# Side-chain swaps in a nanobody modelled against a DUF3592 protein

## The starting interface

The target is a DUF3592 domain-containing protein from a Betaproteobacteria bacterium. All structures and outcomes here, including every statement about binding, come from computation rather than measurement.

Target sequence: MKRLIPLMLLPWIGYAISGEITKQYWFDGEVERMGNETRFSTLMVTYQQTIDPNKRVNCTVFNKNGKTIAGASKRSSAYIAHLSFKLKDKYRYQQVEVACE

Starting nanobody: QVQLVESGGGSVQAGGSLRLSCAASGSISDFNALAWFRQAPGKGREGVAVITVFGEYVDAVKGRFTISQDNAKNTLYLQMNSLKPEDTAMYYCAATEGSFDYDDLLDPGEYDYWGQGTQVTVSS

Co-folded model of the target and the binder:
Amino acid sequence: MKRLIPLMLLPWIGYAISGEITKQYWFDGEVERMGNETRFSTLMVTYQQTIDPNKRVNCTVFNKNGKTIAGASKRSSAYIAHLSFKLKDKYRYQQVEVACE
Amino acid sequence: QVQLVESGGGSVQAGGSLRLSCAASGSISDFNALAWFRQAPGKGREGVAVITVFGEYVDAVKGRFTISQDNAKNTLYLQMNSLKPEDTAMYYCAATEGSFDYDDLLDPGEYDYWGQGTQVTVSS
């Protein structure tokens, strides 16, 4: 259990084979102009791989406790899929994780 | 642009079965969630069954109703068994192309596209 190098420190070779999330960020949209009513934020995700230019990419969002909170599927164009998640604003202030396949 | 058309409604005796169909004008494999809702007179729309693009499903009617889809026919189904008079309602299919929130799958606000509905009447 000691001396094991975390996988995330390895070269890009692993990512070149399996695909990866290349962008993940919160987009502040026009929904917020309603003040403190129901507020949503959009989480933007870009997934890129090299195997199938039209791969259908499935992404799942998890909250800080590992609970699955949202999902989406999008067909790639030119090896790239752009997915967006309209999430309750509270998730912007927690560390969410995204897994795509 | 996307059109959903329900069929298969009708009158049936309590204890009977019906199978509802929902034909889509586009590919139903492009929807991230598909659902059946129902509305009895004087009531709001309530979720009955949901299937996600990941093959997960939610059943709000104690295992009596089964949602399924046939992607080749662009059709969503609701198999309704052991029908009771309280199941009498207008039934709607619904779909979303956007992301879905697992806590809100039975919420009509999650769905962007709706059919016109098909009436189910269950007599005693």

Residues are numbered sequentially along each chain, without an antibody numbering scheme. The binder's CDR3 runs along a target strand, where binder F100 and Y102 form backbone hydrogen bonds with target G71 and I69. Nearby, binder D103 forms a salt bridge with target K67, while binder D101 and D104 pair with target K88. CDR1 and CDR2 cover the same strand around target A72 and S73 and reach target R56 and N58. Each candidate is made from the running best and compared with it.

## CDR2 and its neighbours on the central strand

The first candidate combines F54I in CDR2 with S99V and D103V in CDR3, and it underperforms by a wide margin in silico. Originally, binder F54 rests against target N58, G71 and A72, binder S99 hydrogen-bonds to the target K86 backbone, and binder D103 pairs with target K67. The swaps remove a ring, a hydroxyl and a charge together. No reliable pose emerges, so their effects cannot be separated.

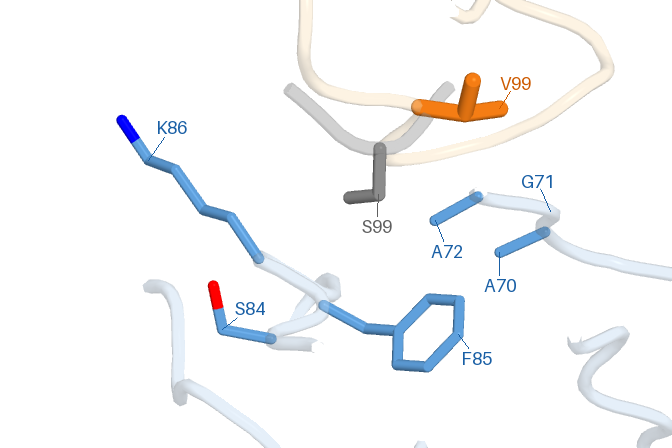
S99V laid onto the earlier design's pose near target S84, F85 and K86, with the old side chain gray, the new one orange and target residues blue. These views use one predicted model apiece and draw its polar contacts as dashes; only those that persist from model to model count as bonds in the text.

Pairing F54L with D103N also underperforms, though less severely. Leucine keeps binder position 54 hydrophobic but lacks a flat face, and asparagine keeps the shape of D103 without its charge. Either could weaken the predicted binding, but the placement is too uncertain to show which.

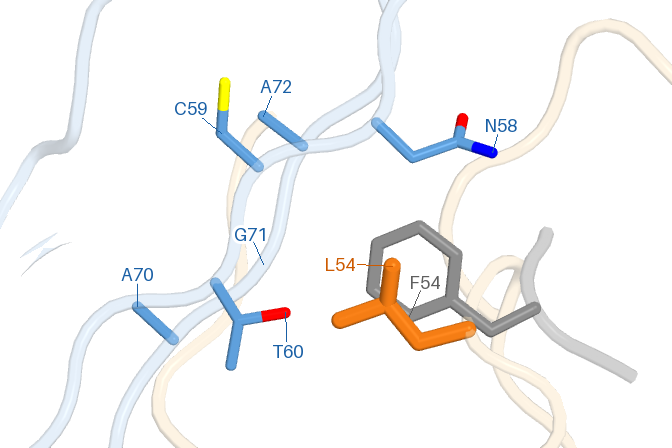
F54L near target N58, G71 and A72.

With F100W and Y102Q, both in CDR3, the design falls far behind in silico. Binder F100 lies over target G71, and binder Y102 covers target T68, I69 and A70. The candidate has no dependable pose. Its backbone could in principle still pair with the strand, so the extra bulk at 100 or the missing ring at 102 may be responsible.

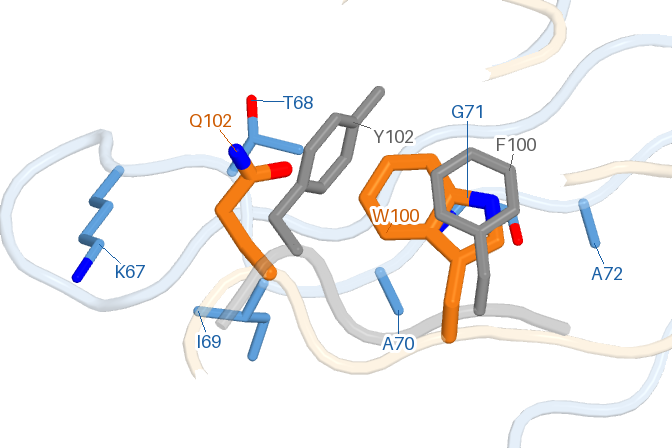
Y102Q and F100W beside the target stretch from K67 to A72.

N32D in CDR1 and F54Y together underperform heavily. Binder N32 touches target A72 and hydrogen-bonds to the backbone of target S73. Aspartate cannot donate a side-chain hydrogen bond, and tyrosine adds a hydroxyl that may need a partner. Both explanations are tentative because the complex is not modelled with confidence.

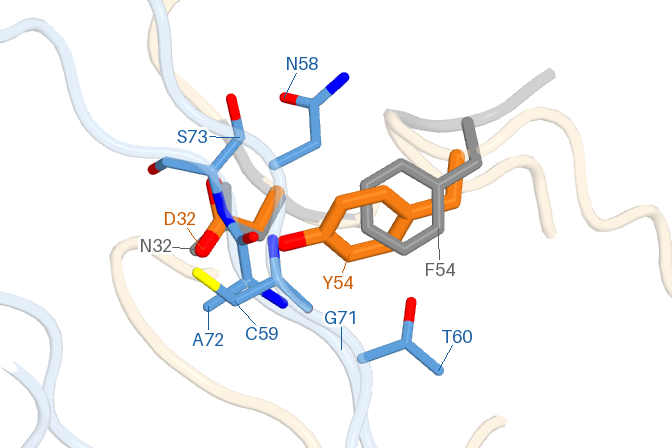
F54Y and N32D laid onto the earlier design's pose near target N58, A72 and S73.

Next comes Y57S in CDR2, which outperforms the starting design by a large margin in silico and becomes the running best. Neither the tyrosine nor the serine makes a lasting contact with the target, so contacts do not explain the gain. The smaller side chain may alter how the loop settles.

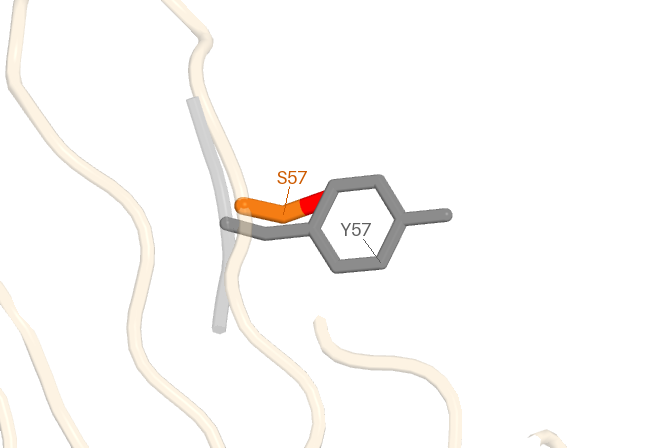
Y57S, with no target residue close enough to be drawn.

On this background, D30E in CDR1, F54W and F100G sharply underperform. Binder D30 forms a salt bridge with target R56, binder F54 now contacts target N58 and G71, and binder F100 still covers G71. The swaps lengthen the acid, enlarge one ring and delete the other, and the model finds no convincing arrangement.

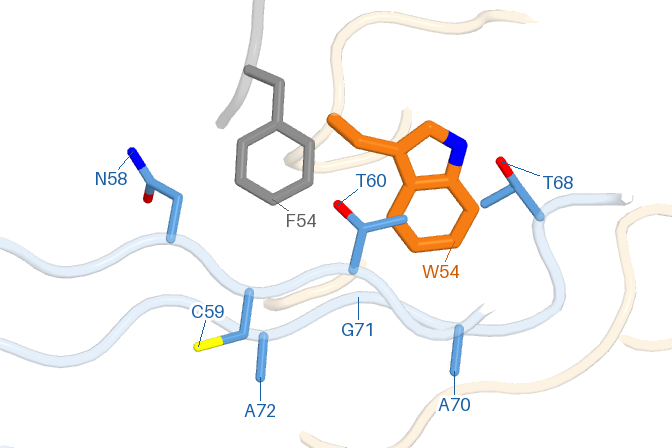
F54W near target N58, G71 and A72.

## CDR3 and the surface around target K88

V53Q in CDR2 with D101Y in CDR3 leaves the design far below the running best. Binder Q53 touches target S73, as the valine does. Binder D101 by now only grazes target I69, A70 and K88, whereas the tyrosine lies against target I69, L87 and Y91. Meanwhile, binder D104 loses its salt bridge to K88. The ring may gain contact at the cost of displacing the loop, although V53Q could also contribute.

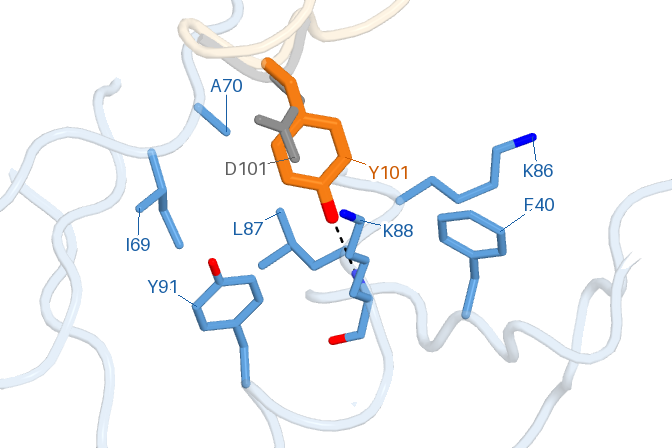
D101Y among target I69, L87, K88 and Y91.

T96H, near the start of CDR3, performs about the same in silico and is not retained. Neither side chain engages the target steadily, which is consistent with the neutral result.

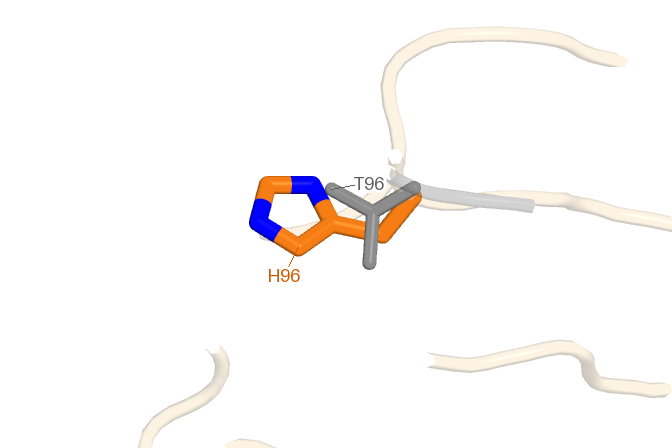
T96H, with no target residue near enough to appear.

A candidate carrying F54D and D104Q underperforms greatly and cannot be placed reliably. It puts a small acid where the binder's ring meets target N58 and G71, and it neutralizes a salt-bridge partner of target K88. Either change could be costly.

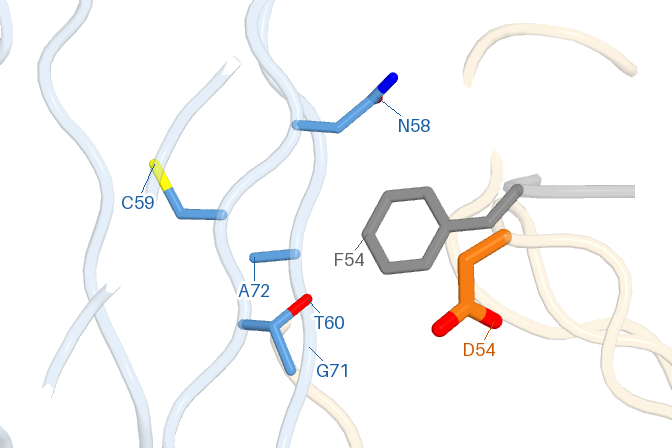
F54D near target N58 and G71.

A33L in CDR1, combined with D101N and D107P in CDR3, outperforms the running best, and all three swaps are carried forward. Binder N101 hydrogen-bonds to the backbone of target K86, which its amide can do as a donor and the aspartate cannot. Binder positions 33 and 107 have no persistent target contact before or after, but could affect loop shape. The gain belongs to the set as a whole, and it comes despite the loss of the salt bridges from binder D103 and D104 to target K67 and K88.

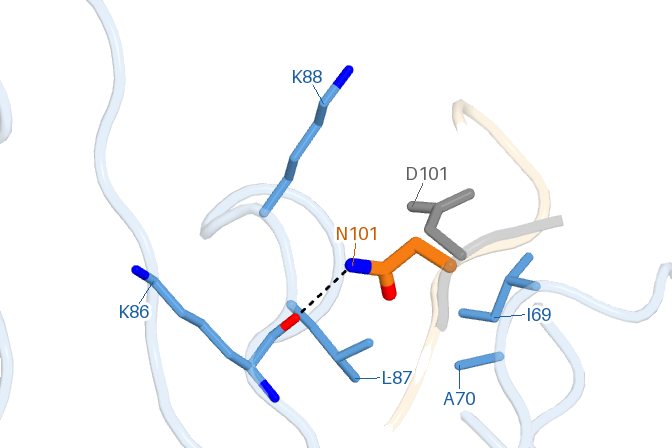
D101N near target I69, K86 and K88.

## The contacts around target A72 and F85

The CDR3 swaps S99D, F100M and D103G strongly underperform in silico. In the running best, binder S99 touches target F85 and hydrogen-bonds to the target S84 backbone, while binder D103 only brushes target K88 and Y91. Losing the serine's donor, losing the ring over target G71 or loosening the loop with glycine might each explain why no clear pose forms.

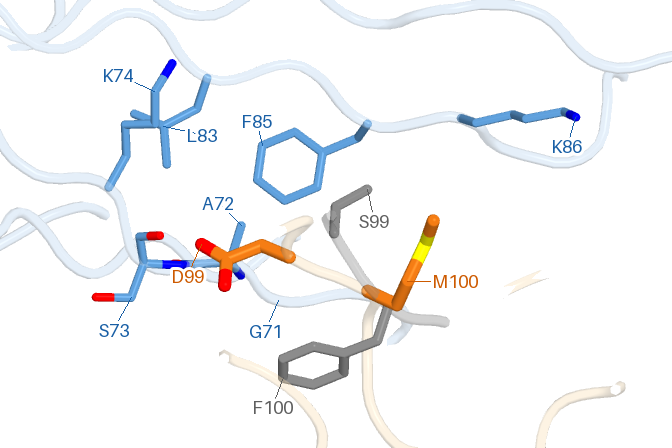
S99D and F100M laid onto the earlier design's pose near target G71, F85 and K86.

N32K with D103V likewise loses a great deal of ground, and its placement is uncertain. A long, positive lysine may fit poorly where the binder's compact amide meets target A72 and S73, close to target R56. Valine also makes binder position 103 nonpolar beside target K88.

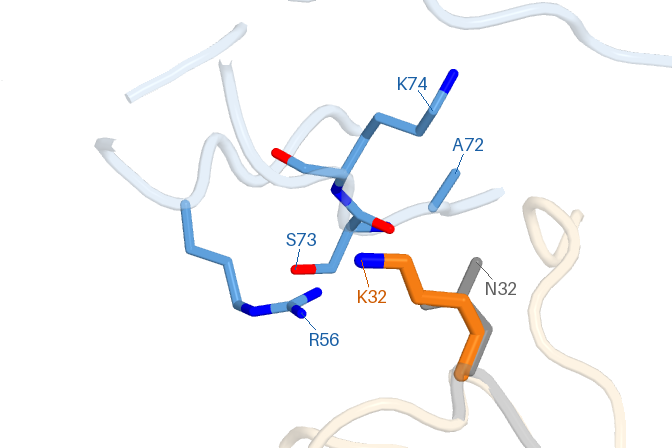
N32K laid onto the earlier design's pose near target R56, A72 and S73.

Alone, S99P underperforms by a large margin. The binder's proline contacts target A72, S84 and F85, but the hydrogen bond to the S84 backbone disappears. Proline has neither a hydroxyl nor a backbone NH, and it restricts the chain just before the strand pairing at binder F100. The added contact apparently cannot compensate.

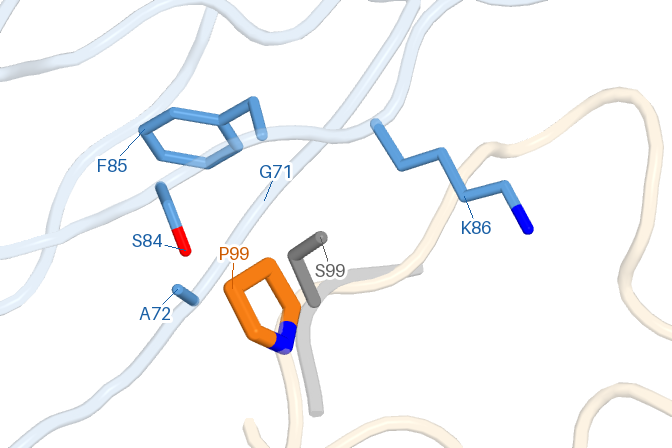
S99P near target A72, S84 and F85.

When S99F is paired with F100L, the candidate again trails far behind in silico, with no trustworthy pose. A bulky ring replaces the binder's small polar residue beside target F85, and a branched side chain replaces the flat one over target G71. Crowding or poorer shape matching is plausible.

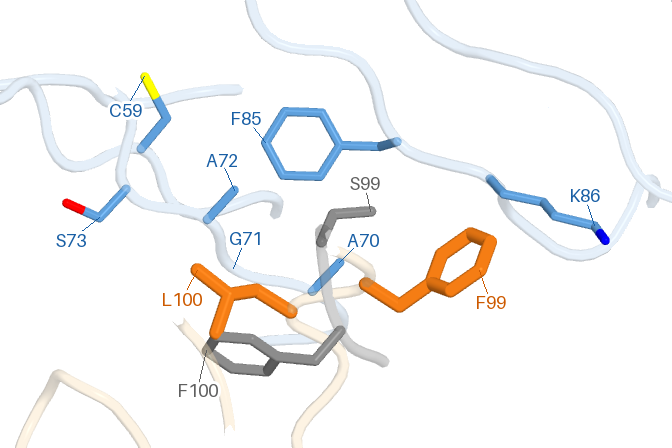
S99F and F100L laid onto the earlier design's pose near target G71, A72 and F85.

S99N plus Y102V underperforms severely. Asparagine can still donate hydrogen bonds but is larger than serine, and valine offers much less surface to target T68, I69 and A70 than tyrosine does. Without a settled pose, neither swap can be singled out.

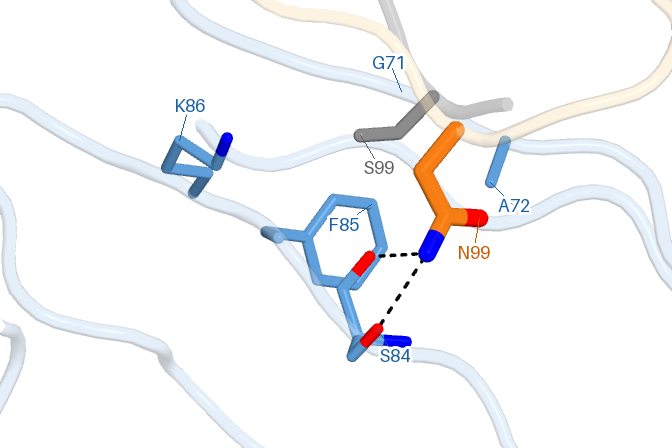
S99N near target S84, F85 and K86.

## The middle of CDR3 and its flanking contacts

By itself, D103S underperforms in silico. The binder's aspartate makes only glancing contact with target K88 and Y91, and the serine makes no steady contact. The negative charge may help near the target's lysines even without a salt bridge.

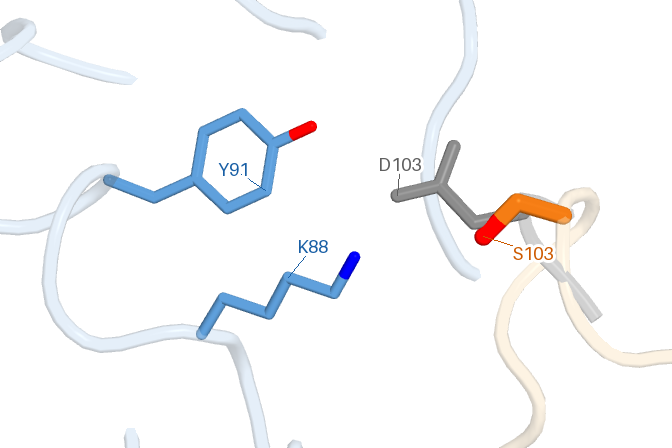
D103S near target K88 and Y91.

Combining T96H with N101L outperforms the running best and replaces it. Binder H96 still has no stable target contact. Binder L101 gives up the hydrogen bond to target K86 and lightly touches target L4, F40, I69, A70, K86 and L87, a largely hydrophobic group suited to leucine. The pose shifts: binder S29 gains a backbone hydrogen bond to target R56, and binder T52 and E56 meet target L4 and P6. The earlier neutral result for T96H points toward the leucine, although that comparison uses a different background.

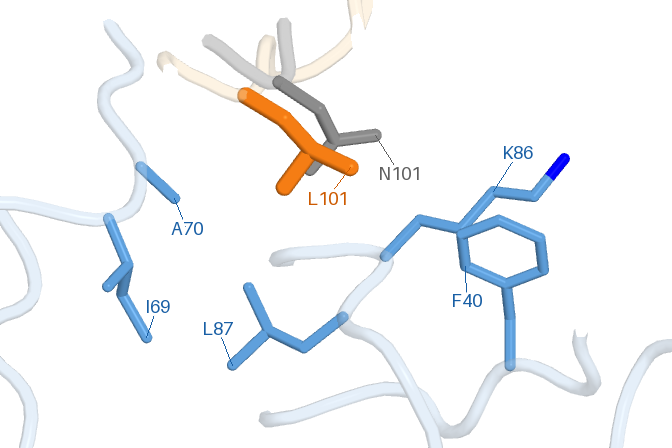
N101L among target F40, I69, A70, K86 and L87.

L101D with L105T underperforms markedly in silico. Binder D101 only skims target I69, A70 and K88, and threonine at 105 loses the leucine's contact with target M1 through L4. Binder Y102 also loses its backbone hydrogen bond to target L4 and its contact with I5, and the salt bridge from binder D104 to target K88 breaks. One or both leucines probably help hold the target's N-terminal segment in place.

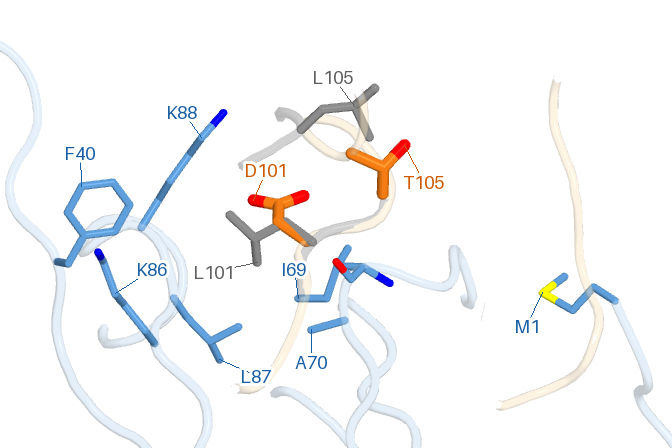
L101D and L105T near target M1, I69, A70 and K88.

## The resulting interface

The best design overall carries A33L, Y57S, T96H, D101L and D107P. It far outperforms the starting design in silico, and its interface is predicted with confidence.

Final nanobody: QVQLVESGGGSVQAGGSLRLSCAASGSISDFNLLAWFRQAPGKGREGVAVITVFGESVDAVKGRFTISQDNAKNTLYLQMNSLKPEDTAMYYCAAHEGSFLYDDLLPPGEYDYWGQGTQVTVSS

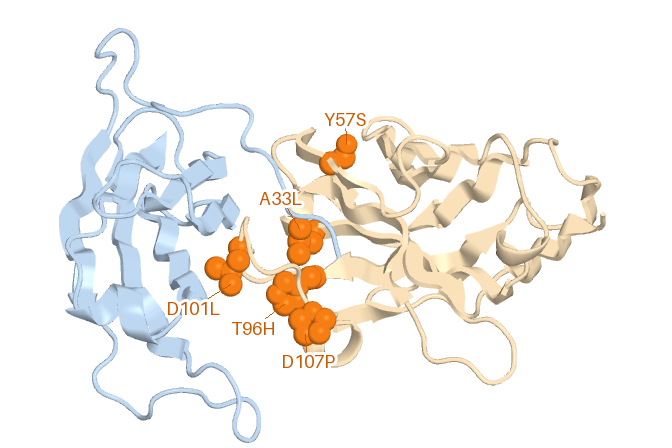
The whole final complex, with the target pale blue, the binder pale orange and side chains that differ from the start as orange spheres.

The predictions favor a binder that pairs with the target strand at I69 and G71 through the backbone of F100 and Y102. They favor retaining those rings and F54, whose flat faces suit the small target residues A70 and G71, although none is tested alone. Binder position 99 appears to need a small hydrogen-bond donor beside target F85, and N32 supplies a compact amide at target S73.

Around this core, binder D30, D103, D104 and E110 complement target R56, K67, K88 and K86, respectively. Leucine suits the hydrophobic surroundings of binder position 101, while binder L105, Y102 and CDR2 hold the target's N-terminal segment. Serine is favored over tyrosine at binder position 57, despite making no steady contact.

The predictions argue against proline at binder position 99 and against removing the acid at 103. Less certainly, because the evidence comes from combined swaps, they disfavor replacing N32 or the interface rings, placing tyrosine at 101, and making positions 101 and 105 polar together.